Researcher: The target is a cell wall-associated hydrolase of the NlpC family from Thermoactinomycetaceae, possibly just one domain of it.

Target sequence: MQKMNKLIKASLLTAAFALVGTTAPLAGQADAAPAAQVADQEQSAAESFGDKIIETGEKYMGVPYKLGAEYPESGKFDCSSFTQYVFAKNGVKLPRTAEPQSKVGKEVPRSQLQKGDLVFFKLKGKEHLGIEHVGIYAGDGKLLHTWGPGGVRYDEMSDRWLDWGFVKATRVQP

Starting design, a 77-residue minibinder: MERKRRLLAEMEALTARLNKLMPKATSEDKEVFQQKVQELFAKSPSAFYLGDYEAMTEEELEEFIRVFREMERRLRQ

In silico complex, binder last:
Amino acid sequence: MQKMNKLIKASLLTAAFALVGTTAPLAGQADAAPAAQVADQEQSAAESFGDKIIETGEKYMGVPYKLGAEYPESGKFDCSSFTQYVFAKNGVKLPRTAEPQSKVGKEVPRSQLQKGDLVFFKLKGKEHLGIEHVGIYAGDGKLLHTWGPGGVRYDEMSDRWLDWGFVKATRVQP
Amino acid sequence: MERKRRLLAEMEALTARLNKLMPKATSEDKEVFQQKVQELFAKSPSAFYLGDYEAMTEEELEEFIRVFREMERRLRQ
């Protein structure tokens, strides 16, 4: 309940934008403020959604990995069923596997990663298959994902296998 | 068939033990594990994904078990 109230506060910033646009037209500020407020609201909404994605994914820390696993039926995830489940809990439907997921949303340069961005990787020894792994950028160089023992966990994107394997990232919004 | 079933059961049990140990692993330990697993994929034509053990040959399963056992020993030190 308190987390929902805090998210409602972030949504109230959006509502305050609407109130500013309708109730108190100040000269100059009204002319520039609607366009700047729309851009700020779009960026703030993207950051808020990314925070929700990570908050949701953190609830499943340690859930075991198994290829092909569907959650909650199996009690386990694979890399793309984890991302699919987390995004579905936040109102966004993703395809079941990593490669199709990489075609959803807007491509984002690695230097501009934000929390909640999907990050896609190739795997050494399987390079001919293209994208074979996906995780969720969690900020501060961290990836929230699952691949093998340890289940859902954080890893550093600077870890050699992830850094080498990076293919692309996408930003998906409701 | 009996030998493969036994190897699969061993792999599953070992994976469960590693699931409990891996959250405490350092980044260096995780990097070692990832490198060894990726080397196995590079030479294992039947193994496409981690966790796809039923698709592996008995020889491939034995190699993965060896790597997982070594990682378990490393993490228990």

Where does the binder sit?

Modeller: Its first helix lies against a target loop containing Trp147, Gly148, Pro149 and Gly150. Its second runs past the target's Arg153, Asp159, Arg160 and Trp161 toward Lys124 and Lys126, and a binder loop and third helix complete the interface. All structures and effects here come from computation, not from experiment.

Researcher: The binder's Phe48, in the loop, only grazes the target's Lys126 and Leu129. What does F48E do?

Modeller: Predicted affinity is essentially unchanged, so the starting design remains the running best. Glu48 rests against the target's Leu129. Elsewhere, the binder's Phe41 reaches the target's Leu123, while the binder's Lys30 loses its polar contacts. The ring at 48 seems to contribute little in this design.

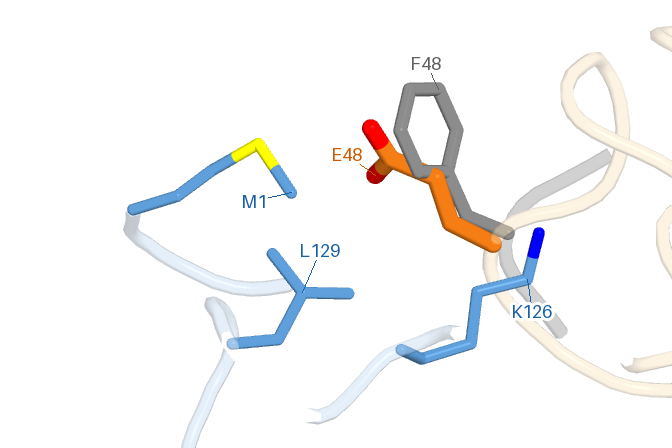
F48E near the target's Lys126 and Leu129, with the old side chain gray, the new one orange and target residues blue. These views use one predicted model apiece and draw its polar contacts as dashes; the text goes by what most predictions agree on, which may be fewer bonds.

Researcher: What about A16P, N19P and Q38N together? In the binder's first helix, Ala16 has no consistent target contact and Asn19 hydrogen-bonds to the backbone of the target's Gly150. Gln38, in the second helix, leans on the target's Lys124.

Modeller: Computed binding goes down sharply, and the mutant has no reliable placement on the target. Proline cannot donate a backbone hydrogen bond, so two of them probably disrupt the first helix, though the three substitutions can't be judged separately.

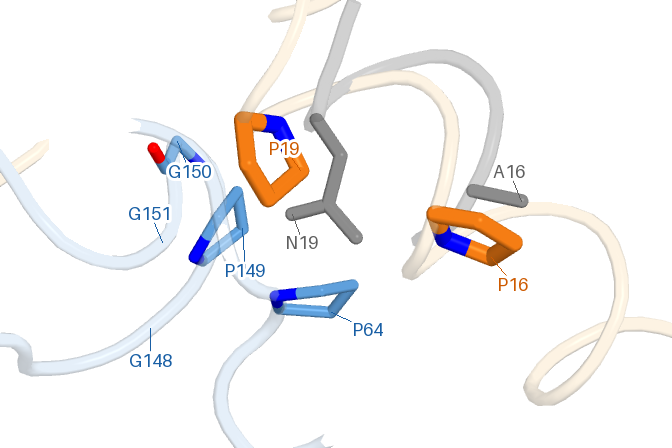
A16P and N19P, overlaid on the earlier pose, near the target's Pro149 and Gly150.

Researcher: And N19R alone, replacing that same partner of the target's Gly150 backbone?

Modeller: It is computed to be strongly unfavorable, with no dependable pose. A long, positive arginine may be unable to make the close approach to the target backbone that asparagine manages.

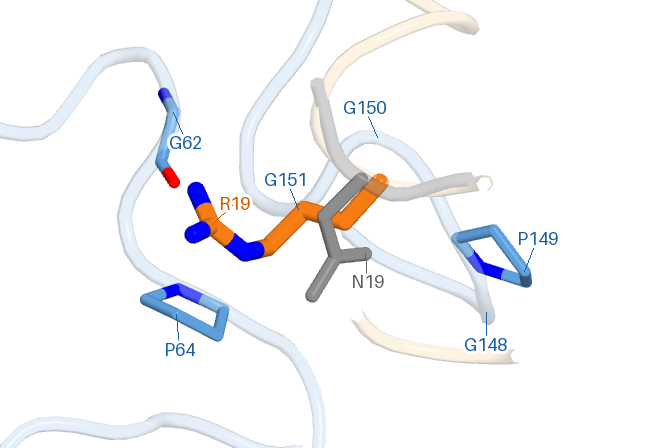
N19R, overlaid on the earlier pose, near the target's Pro64, Pro149 and Gly150.

Researcher: Glu31, in the binder's second helix, forms a salt bridge with the target's Arg160 and a hydrogen bond to its backbone. It also lies against the like-charged Asp159 of the target. How does E31L fare?

Modeller: Predicted affinity decreases steeply, and the binder's position becomes uncertain. Leucine removes the like-charge pairing but can form neither polar bond, which suggests that those bonds outweigh any repulsion.

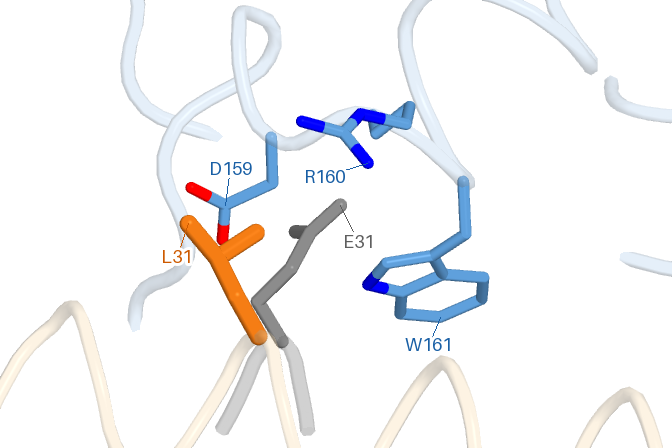
E31L, overlaid on the earlier pose, beside the target's Asp159, Arg160 and Trp161.

Researcher: The binder's Pro23, in the first helix, sits against the target's Gly150. What happens with P23I?

Modeller: That is predicted to diminish binding, and no trustworthy pose emerges. Proline's compact ring may suit a close fit against glycine, or it may shape the binder's backbone here in a way isoleucine doesn't.

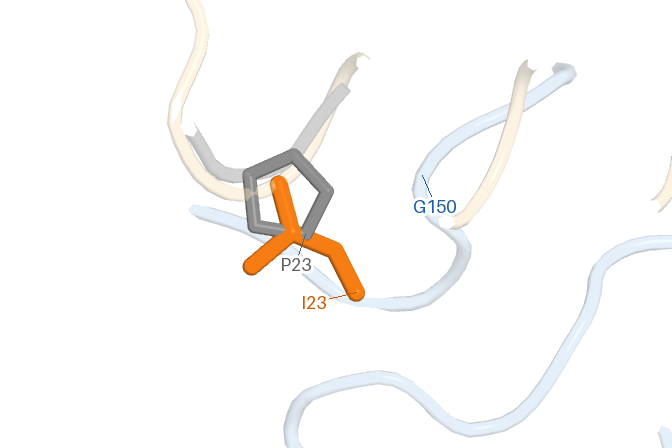
P23I, overlaid on the earlier pose, next to the target's Gly150.

Researcher: How about F33S? The binder's Phe33, in the second helix, touches the target's Pro149.

Modeller: Computed binding stays about level, and the substitution isn't kept. Ser33 makes no lasting target contact, and the binder's Lys30 and Glu31 each give up a polar bond. Meanwhile its Gln38 reaches the target's Trp147 and Trp161, which may offset the losses.

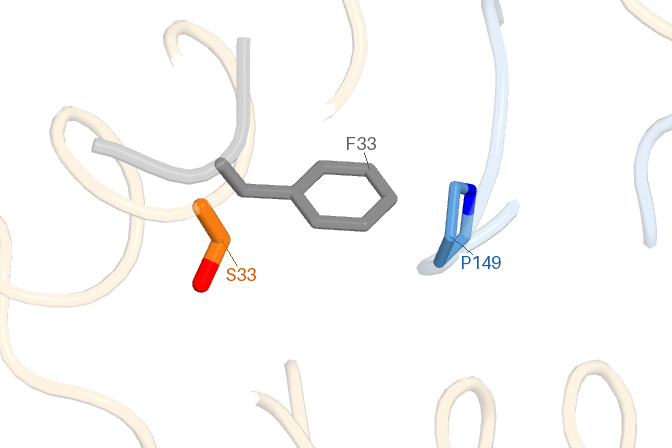
F33S beside the target's Pro149.

Researcher: The binder's Phe68 meets that same Pro149 from the third helix. What does F68L give?

Modeller: Predicted affinity decreases, and the mutant can't be placed with confidence. Aromatic rings stack well on proline, and the smaller leucine may fall short of it or support the binder's own core less well.

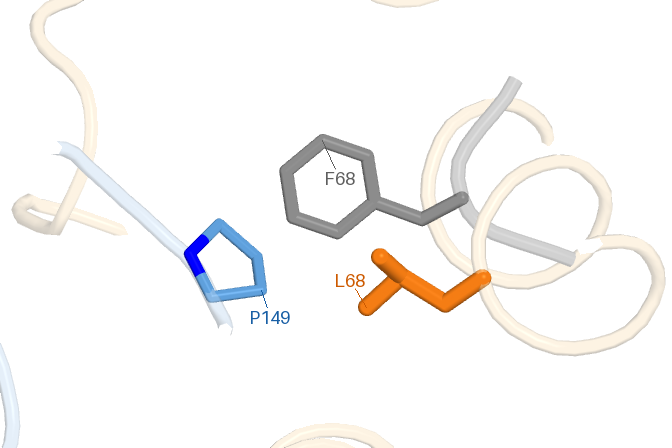
F68L beside the target's Pro149.

Researcher: Suppose S27F, Q38K and F68V come together. The binder's Ser27, in the second helix, brushes the target's Glu156 and Asp159, while Gln38 contacts the target's Lys124 and Phe68 its Pro149.

Modeller: The combination is computed to be unfavorable and leaves the pose in doubt. Losing the ring at 68 would fit the F68L result, and the binder's new lysine could repel the target's Lys124, but this mutant isolates neither effect.

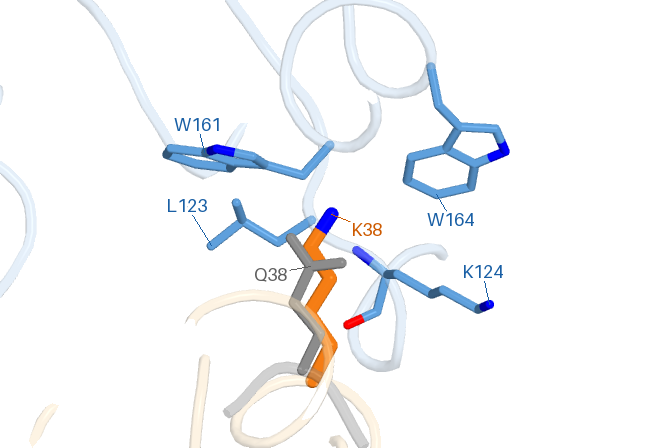
Q38K, overlaid on the earlier pose, near the target's Leu123, Lys124 and Trp161.

Researcher: The binder's Leu18, in the first helix, also rests on the target's Pro149. What about L18V?

Modeller: Computed binding goes down, with no well-defined pose. Valine is shorter and less suited to helices, so it may both lose reach and loosen the helix. The running best is still the starting design.

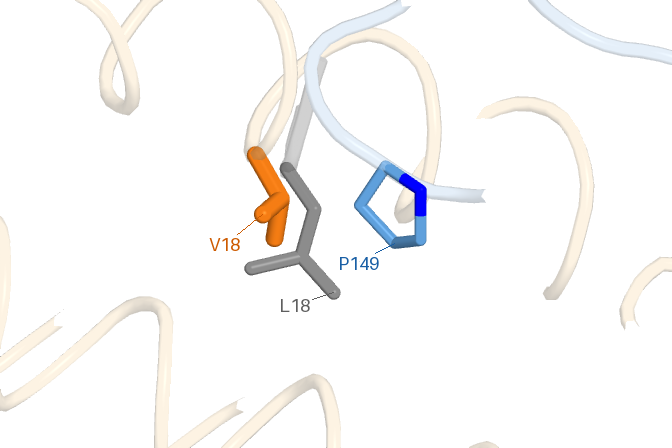
L18V beside the target's Pro149.

Researcher: What does N19D do, at the binder asparagine that hydrogen-bonds to the target's Gly150 backbone?

Modeller: It is predicted to boost binding, and this mutant becomes the running best. Asp19 keeps the bond, although the binder's Lys30 loses one to the backbone of the target's Tyr154. Aspartate is about the size of asparagine, and its charge may make it a better acceptor for a backbone NH. A need for a short acceptor would also fit the arginine and proline results.

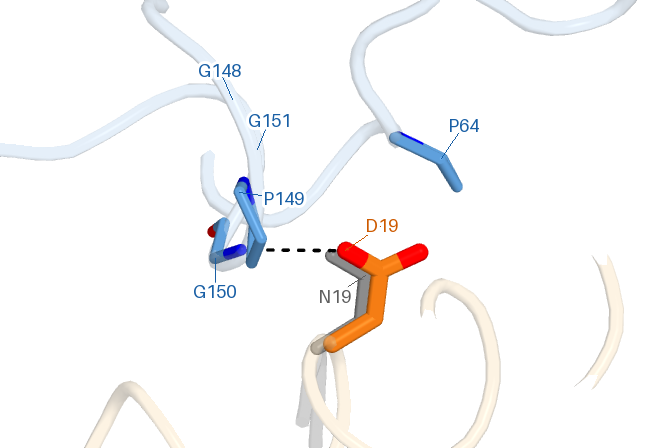
N19D near the target's Pro64, Pro149 and Gly150.

Researcher: On that background, what about E12A? The binder's Glu12, in the first helix, has no regular contact with the target.

Modeller: Predicted affinity hardly moves, and the running best stands. Ala12 makes no regular contact either, as might be expected of a position away from the interface.

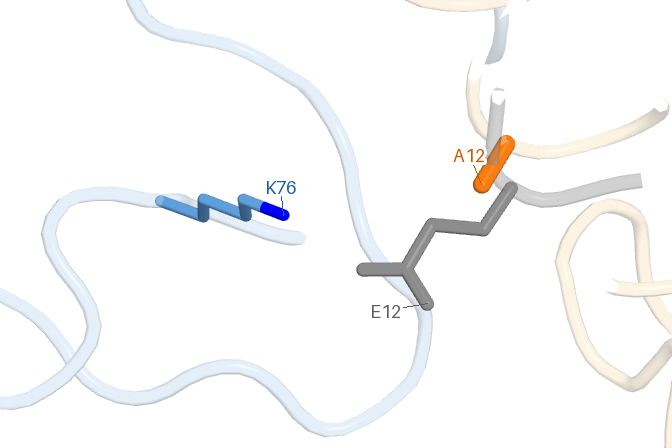
E12A, shown with the target's Lys76.

Researcher: The binder's Phe41, in the second helix, lies against the target's Lys126 and Trp147. How does F41D turn out?

Modeller: Computed binding goes up, so F41D joins N19D in the running best. Asp41 gives up that packing and hydrogen-bonds through its backbone to the target's Lys126. The binder's Phe48 now settles against the target's Lys126 and Glu132. A negative side chain plausibly suits this lysine-rich loop, and removing one ring may make room for the other.

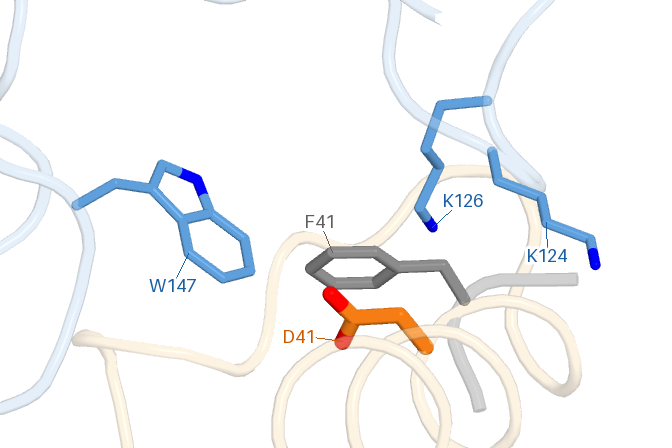
F41D near the target's Lys124, Lys126 and Trp147.

Researcher: What about Q38K by itself on this running best, where the binder's Gln38 still touches the target's Lys124?

Modeller: It is predicted to diminish binding greatly. The binder adopts a different pose, in which Lys38 has no stable target contact. Repulsion from the target's Lys124 in the original pose is a likely cause, consistent with the earlier mutant carrying Q38K.

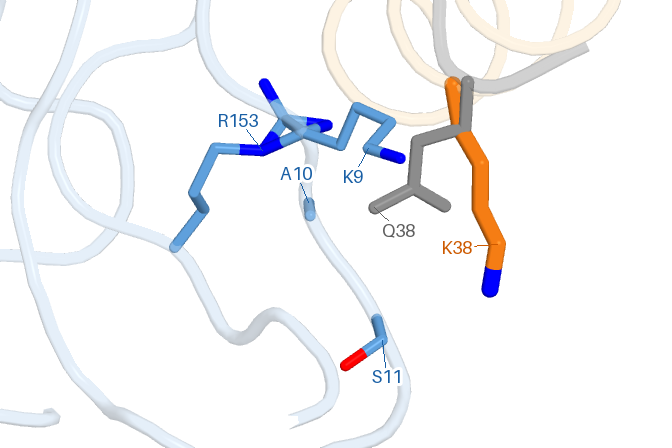
Q38K, with the old binder overlaid on the new pose, shown with the target's Lys9, Ala10, Ser11 and Arg153.

Researcher: How do Q34S, Q38V and L50M fare together? In the binder's second helix, Gln34 contacts the target's Trp147 and Trp161, and Gln38 its Lys124. The binder's Leu50, in the loop, lies on the target's Trp147 and Gly148.

Modeller: Predicted affinity increases substantially, and all three enter the running best. Ser34 hydrogen-bonds to the target's Arg153 while still touching Trp161. Val38 nestles against both target tryptophans, and Met50 keeps leucine's contacts while extending to the target's Pro149. The binder's Gln35 also gains a hydrogen bond to the backbone of the target's Trp161. Smaller side chains may let the helix sit closer, with valine giving the tryptophans a nonpolar partner, but no single substitution can take the credit.

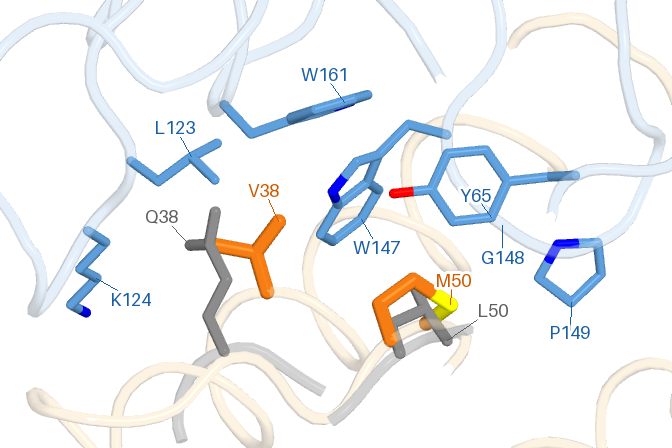
L50M and Q38V near the target's Trp147, Pro149 and Trp161.

Researcher: The binder's Lys30, in the second helix, now lies along the target's Arg153 and hydrogen-bonds to the backbone of its Tyr154. What does K30R do?

Modeller: It is computed to be unfavorable and isn't carried forward. Arg30 keeps the hydrogen bond and forms a salt bridge with the target's Asp155, but leaves Arg153. Packing is also lost between the binder's Met22, Glu31 and Glu39 and the target's Pro149, Arg160 and Lys124, respectively. The bulkier group may shift the binder enough to cost more than the salt bridge returns.

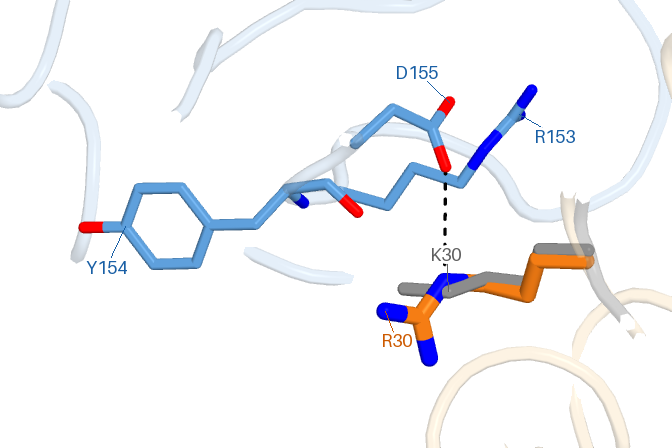
K30R beside the target's Arg153, Tyr154 and Asp155.

Researcher: Which design is best overall?

Modeller: The one carrying N19D, Q34S, Q38V, F41D and L50M. Its predicted binding is far stronger than the starting design's and its modelled interface is confident, though whether it really binds is unknown.

Final sequence: MERKRRLLAEMEALTARLDKLMPKATSEDKEVFSQKVVELDAKSPSAFYMGDYEAMTEEELEEFIRVFREMERRLRQ

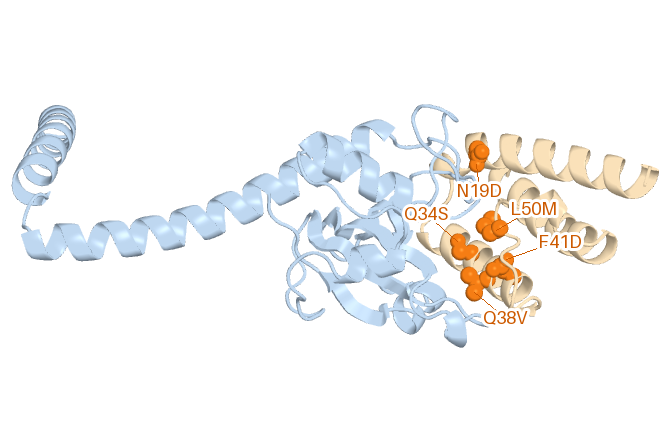
The whole final complex, with the target pale blue, the binder pale orange and the side chains that differ from the start as orange spheres.

Researcher: So what does this target want from a binder?

Modeller: The predictions favor nonpolar cover around the target's Pro149 and Gly150. The binder's Leu18, Pro23 and Phe68 each do better than the replacements tried, whereas Phe33 appears dispensable. Position 19 does best with a short acceptor, aspartate, facing the Gly150 backbone.

For the target's Trp147 and Trp161, they favor a small polar Ser34, a compact nonpolar Val38 and a flexible Met50, supported only as a set. Acidic binder residues suit the nearby positive charges: in the final model, Glu31 pairs with the target's Arg160, Glu39 with its Lys124 and Asp41 with its Lys126.

They argue against arginine at binder position 19, lysine at 38, leucine at 31 and probably new prolines within the first helix. Position 30 does better with lysine than arginine, even though arginine adds a salt bridge.